The target is the ferric uptake regulation protein from Alphaproteobacteria.

Target sequence: MAEVRSPASPLLVLCRKKKLRLTGQRRVVAYVISNAEDHPDVEEIYRRALKVDPYISIATVYRTVRLFEENGILYKRDFGSGRARYERTDEDQHYHLIDADSGQVLECEDKHIEDRLRQVAADMGYDLVTLRLSLCGRRKN

Starting nanobody, numbered sequentially along its chain: QLQLVESGGGLVQAGGSMRLSCAASRNIKFIEAGWHRQAPGKQRELVAKIFLDTAVFADSVKGRFTISRDNTKNTVYLQMNSLKVEDTAVYYCAAVTPEDLRWYWGQGTQVTVSS

Structure prediction before any mutation:
């Protein structure tokens, strides 16, 4: 009988590499963030965390998110909604396409763009440390 | 700083209803606020809380209590229906502000449910 294994969450691996102690309710919040396939704001993270532990306060959510920002695990992004959203530093989520008419955020990834921009920085005498790119467009007819 | 003042407590017969109010010294729109209670000899426990459109209730009060707020009066309400003797406790208003993430507590109001 074949054993089925899920890959470890990149977020949780990064937490262990940075020796972040995730205890109690912070672990629940970290679990919620690690499983997000969108860019939730703090209120949505809170709502999802309450489904696991209804005693979590908004303070725990804010503190966990801040800890992750300070350690480079999350980036704070404003996609025009008026509330900050949070993006993991997962390499698969560096680029976003924003529908100019609806405001919907679509995920995109292109390794060729990353390599090209890294080369641009190198040609200017810099090692590229981080890349954040947002595209805004309209649906074609 | 946030000041919280509870009111509305008192004596009520089992099966009755009571509404508690918690007046805050500032705008409450983005504050997590709620109610905890402490019966004699017991630990303080969450009763209900609300943040934006999300409300949470302890299992022991689900279906009997509701929580609401009036942002124009900076007041949070706990409506307690179908009261039981075991609901007897001091009820505390509690809140967390987004600016400093600290817990603020009211002075408490006694609720006594007689059989």
């Amino acid at each position: 009988m074949a054993e089925v294994r899920s890959p470890a969450s990149p977020l949780l691996v990064l937490c262990r590499k940075k020796k972040l102690r995730l205890t109690g309710q912070r672990r629940v919040v970290a679990y919620v963030i690690s499983n997000a396939e969108d860019h939730p704001d703090v209120e949505e993270i809170y709502r999802r965390a309450l489904k696991v532990d209804p005693y979590i306060s908004i303070a725990t959510v804010y503190r966990t998110v801040r800890l992750f920002e300070e350690n480079g695990i999350l980036y704070k992004r404003d996609f025009g909604s008026g509330r900050a959203r949070y993006e993991r530093t997962d390499e698969d989520q560096h680029y976003h396409l924003i529908d100019a008419d609806s405001g919907q955020v679509l995920e995109c990834e292109d390794k060729h763009i990353e390599d090209r921009l890294r080369q641009v920085a190198a040609d200017m005498g810099y090692d590229l440390v981080t890349l954040r790119l947002s595209l805004c467009g309209r649906r074609k007819n | 700083q946030l000041q919280l003042v509870e009111s509305g407590g008192g004596l009520v017969q089992a099966g009755g209803s009571m509404r508690l109010s918690c007046a805050a010294s500032r705008n409450i729109k983005f504050i997590e606020a709620g109610w905890h209670r402490q019966a004699p000899g017991k630990q303080r426990e969450l009763v209900a809380k609300i943040f934006l459109d999300t409300a949470v209730f302890a299992d022991s009060v689900k279906g009997r209590f509701t929580i609401s707020r009036d942002n124009t009066k900076n007041t949070v309400y706990l409506q307690m229906n179908s009261l039981k003797v075991e609901d007897t406790a001091v009820y505390y208003c509690a809140a967390v502000t987004p600016e400093d993430l600290r817990w603020y507590w009211g002075q408490g109001t006694q609720v006594t449910v007689s059989s």

Every structure here, and every gain, loss or tie in binding, is computed rather than measured.

## Serine at 53

Does D53S, in the nanobody's CDR2, damage predicted binding? It doesn't; predicted binding improves, and this variant becomes the current lead. D53 has no lasting contact with the target, whereas S53 hydrogen-bonds to target E43 through both backbone and side chain. Replacing a negative charge with a small hydroxyl probably lets the loop settle beside that glutamate.

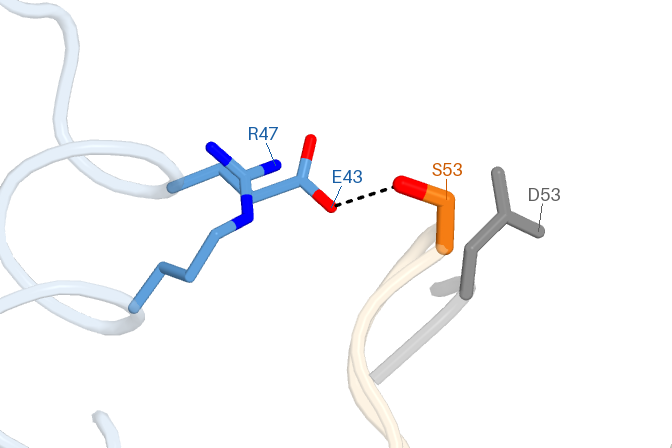
D53S beside target E43 and R47, with the old side chain in gray, the new one in orange and target residues in blue. Each close-up shows one of several predicted models, with close polar atoms joined by dashes; the description keeps to bonds found in a majority of the models.

## Isoleucine at 96

How would V96I, in CDR3, change engagement with the target? It leaves modelled engagement about the same, so V96 stays. Both side chains rest against target I58 and A59, and the extra carbon finds no new partner. Binder W103 loses touch with target S57 at no evident net cost.

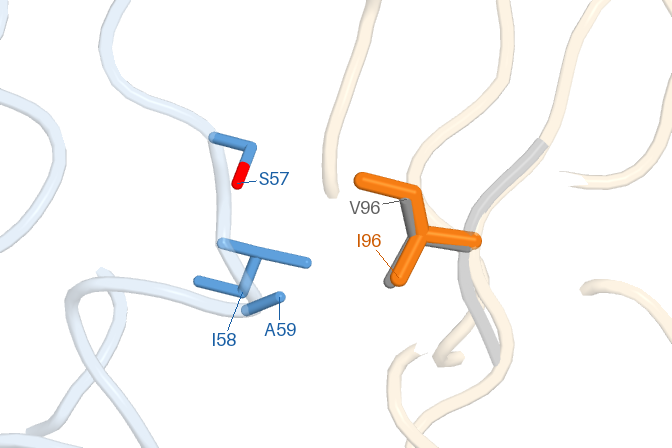
V96I with target S57, I58 and A59.

## Charges in CDR2 and CDR3

For L52R+P98E+W103E, what is the direction of any change? Downward: predicted binding deteriorates, and the variant is dropped. Where L52 lies against target E43 and R83, R52 forms a salt bridge with the glutamate but brings its positive charge near the arginine. E98 gives up the proline's contact with target Y62, and E103 only grazes target S57 and A59.

Binder I31 picks up target I58, but S53 loses its hydrogen bonds to target E43, and T54 leaves target Y46. The salt bridge apparently cannot repay these losses, though no single mutation can be blamed.

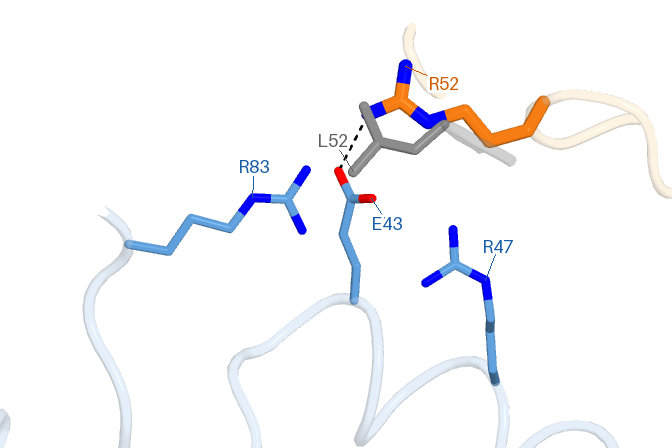
L52R among target E43, R47 and R83.

## Valine at 54

Is T54V positive, negative or null for predicted affinity? Null, most likely, so the current lead stands. T54 hydrogen-bonds to target E43 and sits against Y46 and R47 on the same helix. Valine gives up that bonding but nestles against the same residues, while binder S53 gains a hydrogen bond to target R47. The trade appears even.

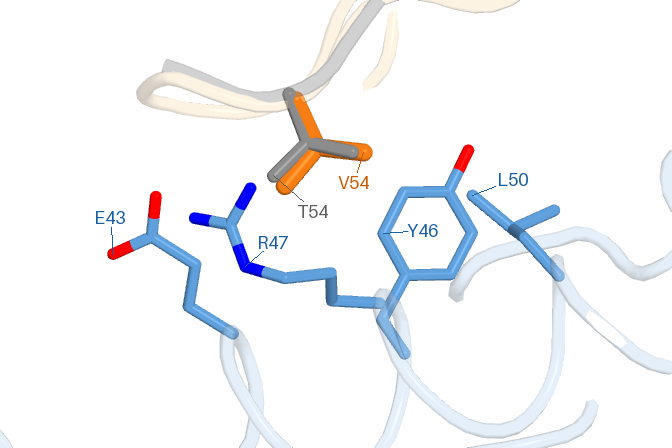
T54V facing target E43, Y46, R47 and L50.

## Larger residues at 53, 54 and 96

Does S53R+T54I+V96Y hold the target more firmly than the current lead does? No, it is predicted to bind far less firmly, and it is discarded. No reliable bound arrangement emerges, so there are no new contacts to read. Arginine removes the hydroxyl that bonds to target E43, and tyrosine may crowd target I58 and A59, but either explanation is a guess.

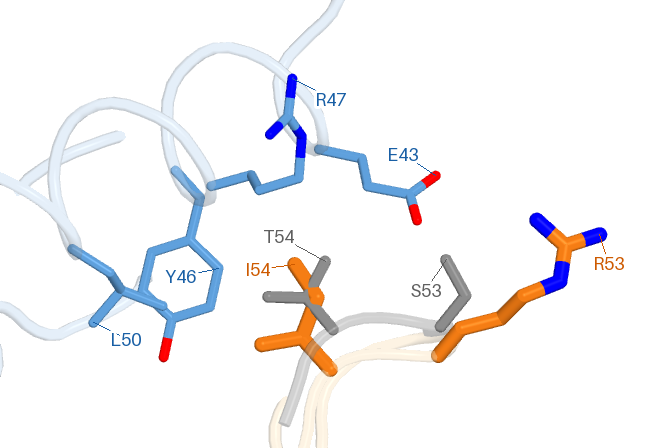
T54I and S53R near target E43, Y46, R47 and L50.

## Reworking CDR2

Which way does affinity move with L52R+T54V+V56Y? Upward, by prediction, making this the current lead. R52 leans on target E43, this time without a salt bridge, and sits near the like charge of target R83. V54 again trades hydrogen bonding for packing as S53 reaches target R47. At 56, valine's contact with target L50 gives way to tyrosine's with target P54, and binder K49 takes over at L50.

Aromatic rings often sit well on proline, which may help here. Since T54V alone is neutral, the gain presumably involves R52, Y56 or the combination.

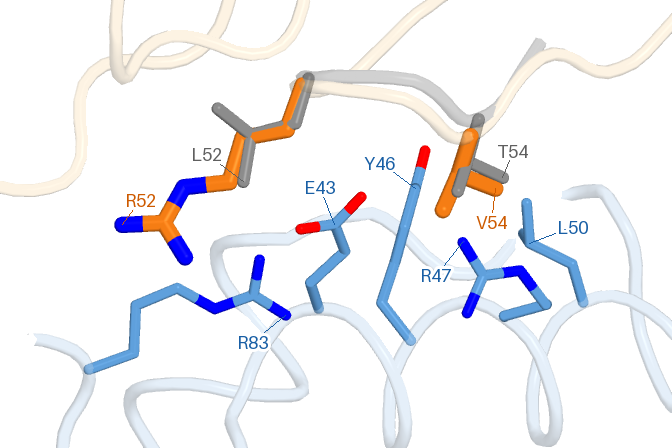
T54V and L52R with target E43, Y46, R47, L50 and R83.

## Leucine at 96

Does V96L harm the interaction? It does; predicted binding suffers, and valine is kept. Leucine still touches target A59 but no longer I58. Binder L101 also loses target Y62, and binder W103 loses target S57. Leucine branches farther from the backbone than valine or isoleucine, and that shape may nudge its CDR3 neighbours out of place.

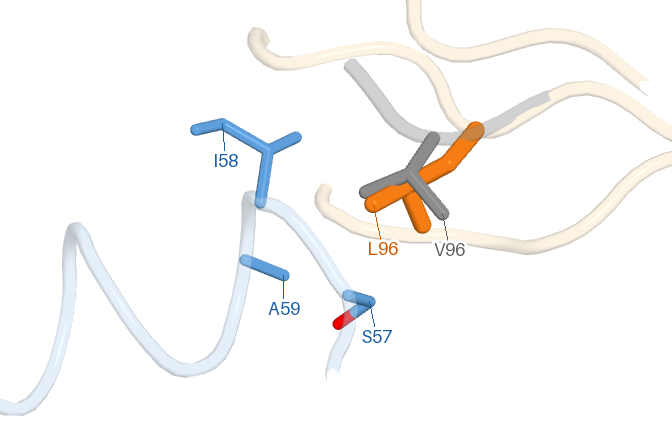
V96L beside target S57, I58 and A59.

## Alanine at 29

What would K29A, in CDR1, do to engagement? Computed engagement is essentially unchanged, and the mutation is not carried forward. Neither lysine nor alanine makes a persistent target contact, so the charge here seems to matter little.

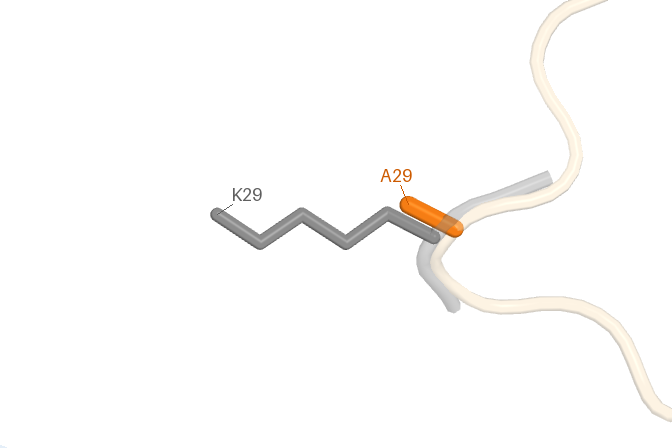
K29A, with no target residue close enough to draw.

## Glutamine at 54

In which direction, if any, does V54Q shift binding? Sharply downward in the prediction, so V54 remains. Valine fits against target E43, Y46 and R47, while the glutamine variant cannot be placed with confidence. Threonine and valine both work here, which suggests that the trouble is glutamine's longer shape more than its polarity.

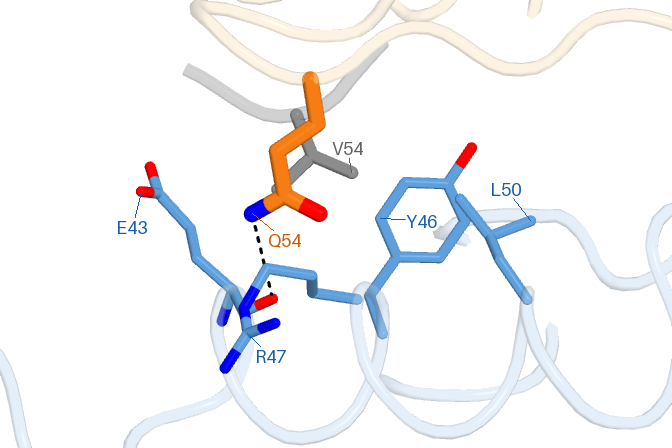
V54Q near target E43, Y46, R47 and L50.

## Changes at 53, 56 and 101

Should S53Y+Y56M+L101F be rated positive, negative or null? Strongly negative for predicted affinity, and it is set aside without a dependable model of the complex. In the current lead, S53 bonds to target E43 and R47, Y56 meets target P54, and L101 lies against target A59, Y62 and R63. A bulky ring at 53 is a plausible problem, but the other mutations could contribute as much.

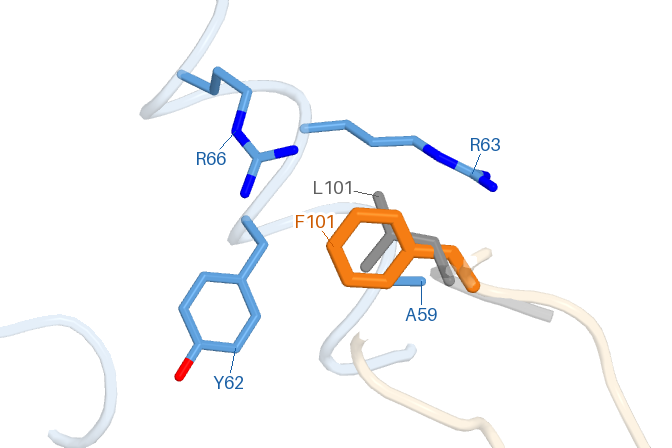
L101F with target A59, Y62, R63 and R66.

## Changes at 56, 96 and 103

Is the target bound more firmly with Y56A+V96I+W103F? No, about as firmly in the model, and the current lead stays. A56 touches target L50 in place of P54, I96 keeps valine's contacts with target I58 and A59, and F103 lets go of target S57. Binder E32 stops packing against target Y46, as does K49 against target L50. Neither Y56 nor W103 looks indispensable, although opposing effects could be cancelling.

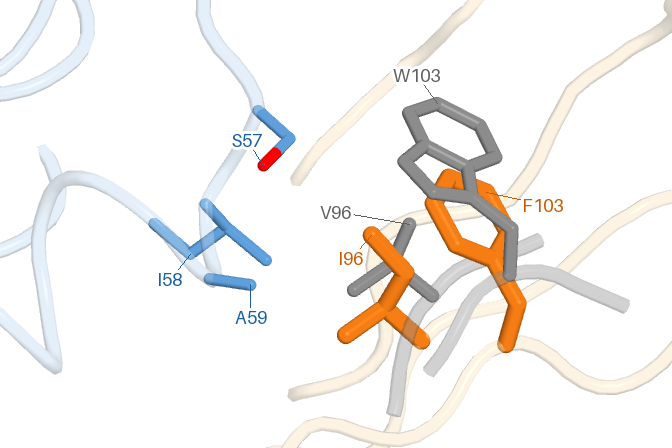
V96I and W103F beside target S57, I58 and A59.

## Serine at 32

Where does affinity go with E32S, in CDR1? Predicted affinity falls steeply, so glutamate is retained. E32 hydrogen-bonds to target Y46 and the backbone of target I58, and lies against both as well as target S57. The serine variant has no trustworthy bound structure. Its side chain is probably too short to span those partners as the carboxylate does.

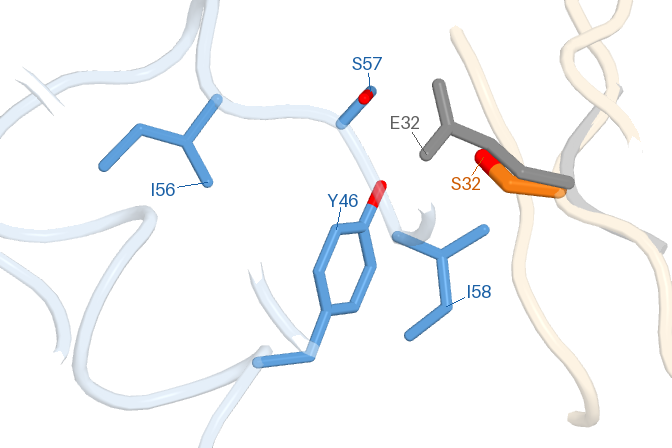
E32S laid onto the current lead's pose, with target Y46, I56, S57 and I58.

## Changes at 49, 53, 98 and 101

Does K49V+S53W+P98S+L101F impair binding? It does; predicted binding suffers badly, and none of these mutations is kept. How the variant would sit is uncertain. Valine cannot reproduce K49's hydrogen bonds to the target backbone at P54 and I56, and tryptophan replaces the small serine beside target E43 and R47. Both CDR3 mutations alter residues touching target Y62, so there are several possible causes.

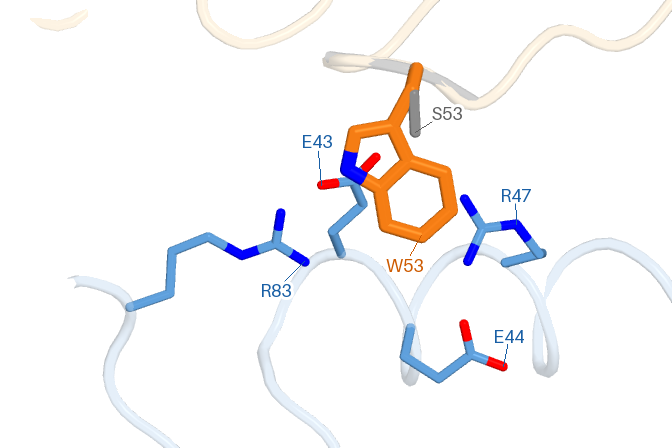
S53W laid onto the current lead's pose, with target E43, E44, R47 and R83.

## Phenylalanine at 49

How would K49F alone affect engagement? It greatly weakens predicted engagement, leaving no convincing binding mode, and lysine stays. K49 runs along target L50 and donates hydrogen bonds to the backbone of target P54 and I56. Phenylalanine offers hydrophobic surface but no side-chain donor for those loop carbonyls, a likely reason for the drop, though its bulk may also count.

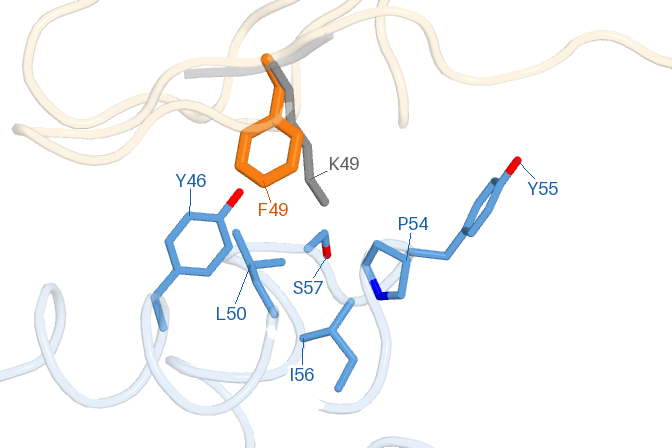
K49F laid onto the current lead's pose, with target Y46, L50 and P54 through S57.

## Changes at 55, 57, 96 and 98

For A55I+F57Y+V96I+P98E, which way does binding shift, if at all? Upward: predicted binding improves, and this becomes the current lead. Binder positions 55 and 57 have no stable target contact before or after. I96 keeps target A59 but loses I58, E98 loses target Y62, and L101 stops packing against target A59 and R63. In return, binder I31 meets target I58 and framework residue L46 meets target P54.

These contacts do not readily explain the gain. V96I is neutral alone in an earlier background, and the other mutations are never isolated, so the credit belongs to the set.

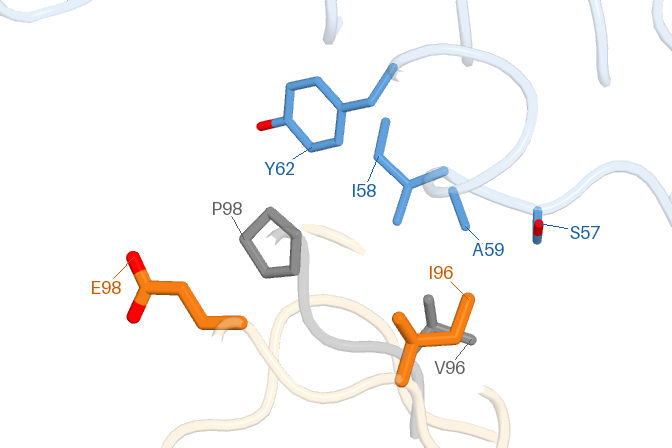
V96I and P98E with target S57, I58, A59 and Y62.

## Leucine at 97

Does T97L count as positive, negative or null? Most likely null for predicted affinity, so threonine stays. Although this position is in CDR3, neither side chain holds a target contact, and the added hydrophobic surface seems to go unused.

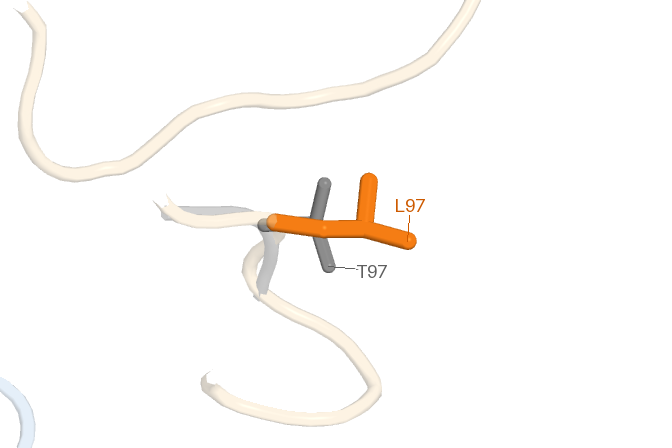
T97L, with no target residue near enough to show.

## Lysine at 102

Does R102K give a firmer hold than the current lead has? No, the computed hold is about as firm, and arginine is kept. The swap preserves the positive charge, and neither residue engages the target consistently.

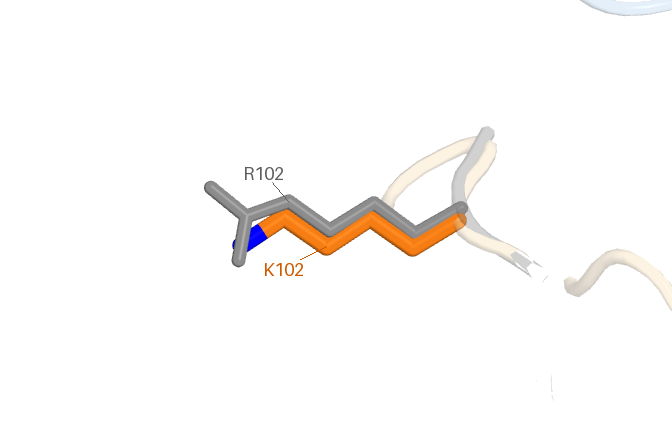
R102K, with no target residue within drawing range.

## What the predictions favor

The best design is L52R+D53S+T54V+A55I+V56Y+F57Y+V96I+P98E. It is predicted to bind far better than the starting nanobody, with moderate confidence in the modelled interface.

Final sequence: QLQLVESGGGLVQAGGSMRLSCAASRNIKFIEAGWHRQAPGKQRELVAKIFRSVIYYADSVKGRFTISRDNTKNTVYLQMNSLKVEDTAVYYCAAITEEDLRWYWGQGTQVTVSS

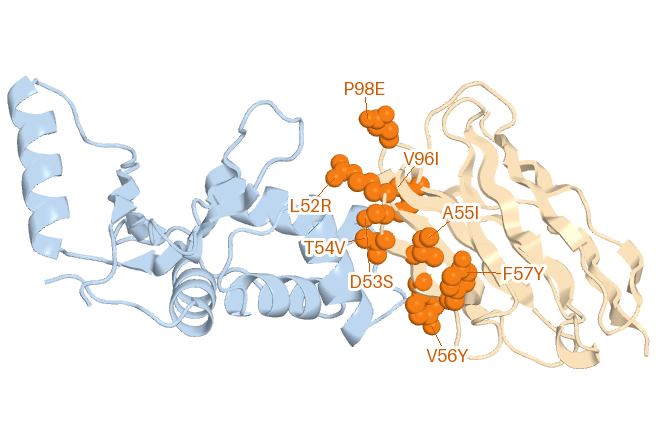
The whole final complex, with the target in pale blue, the binder in pale orange and side chains that differ from the start as orange spheres.

The predictions favor a binder anchored by glutamate at 32 and lysine at 49. E32 bonds to target Y46 and the I58 backbone, and K49 to the target backbone at P54 and I56. Along the target helix bearing E43, Y46 and R47, they favor a small hydrogen-bonding serine at binder position 53 and a compact, branched valine or threonine at 54. Binder F51, never varied, packs against target E43, Y46 and I58.

Around that core, binder I31 and L101 cover target Y62, and binder L46 meets target P54 and Y55. Binder position 96, beside target A59, does better with valine or isoleucine than with leucine. Binder positions 52, 56, 98 and 103 accept some substitutions in combination, and the swaps at 29, 97 and 102 make little difference.

The predictions argue against shortening binder E32, putting an aromatic ring at 49 or extending 54 to glutamine. Large residues at 53 and phenylalanine at 101 are also suspect, though they appear only alongside other mutations. Above all, the predictions favor preserving the hydrogen bonds from binder positions 32, 49 and 53, with close-fitting side chains around them.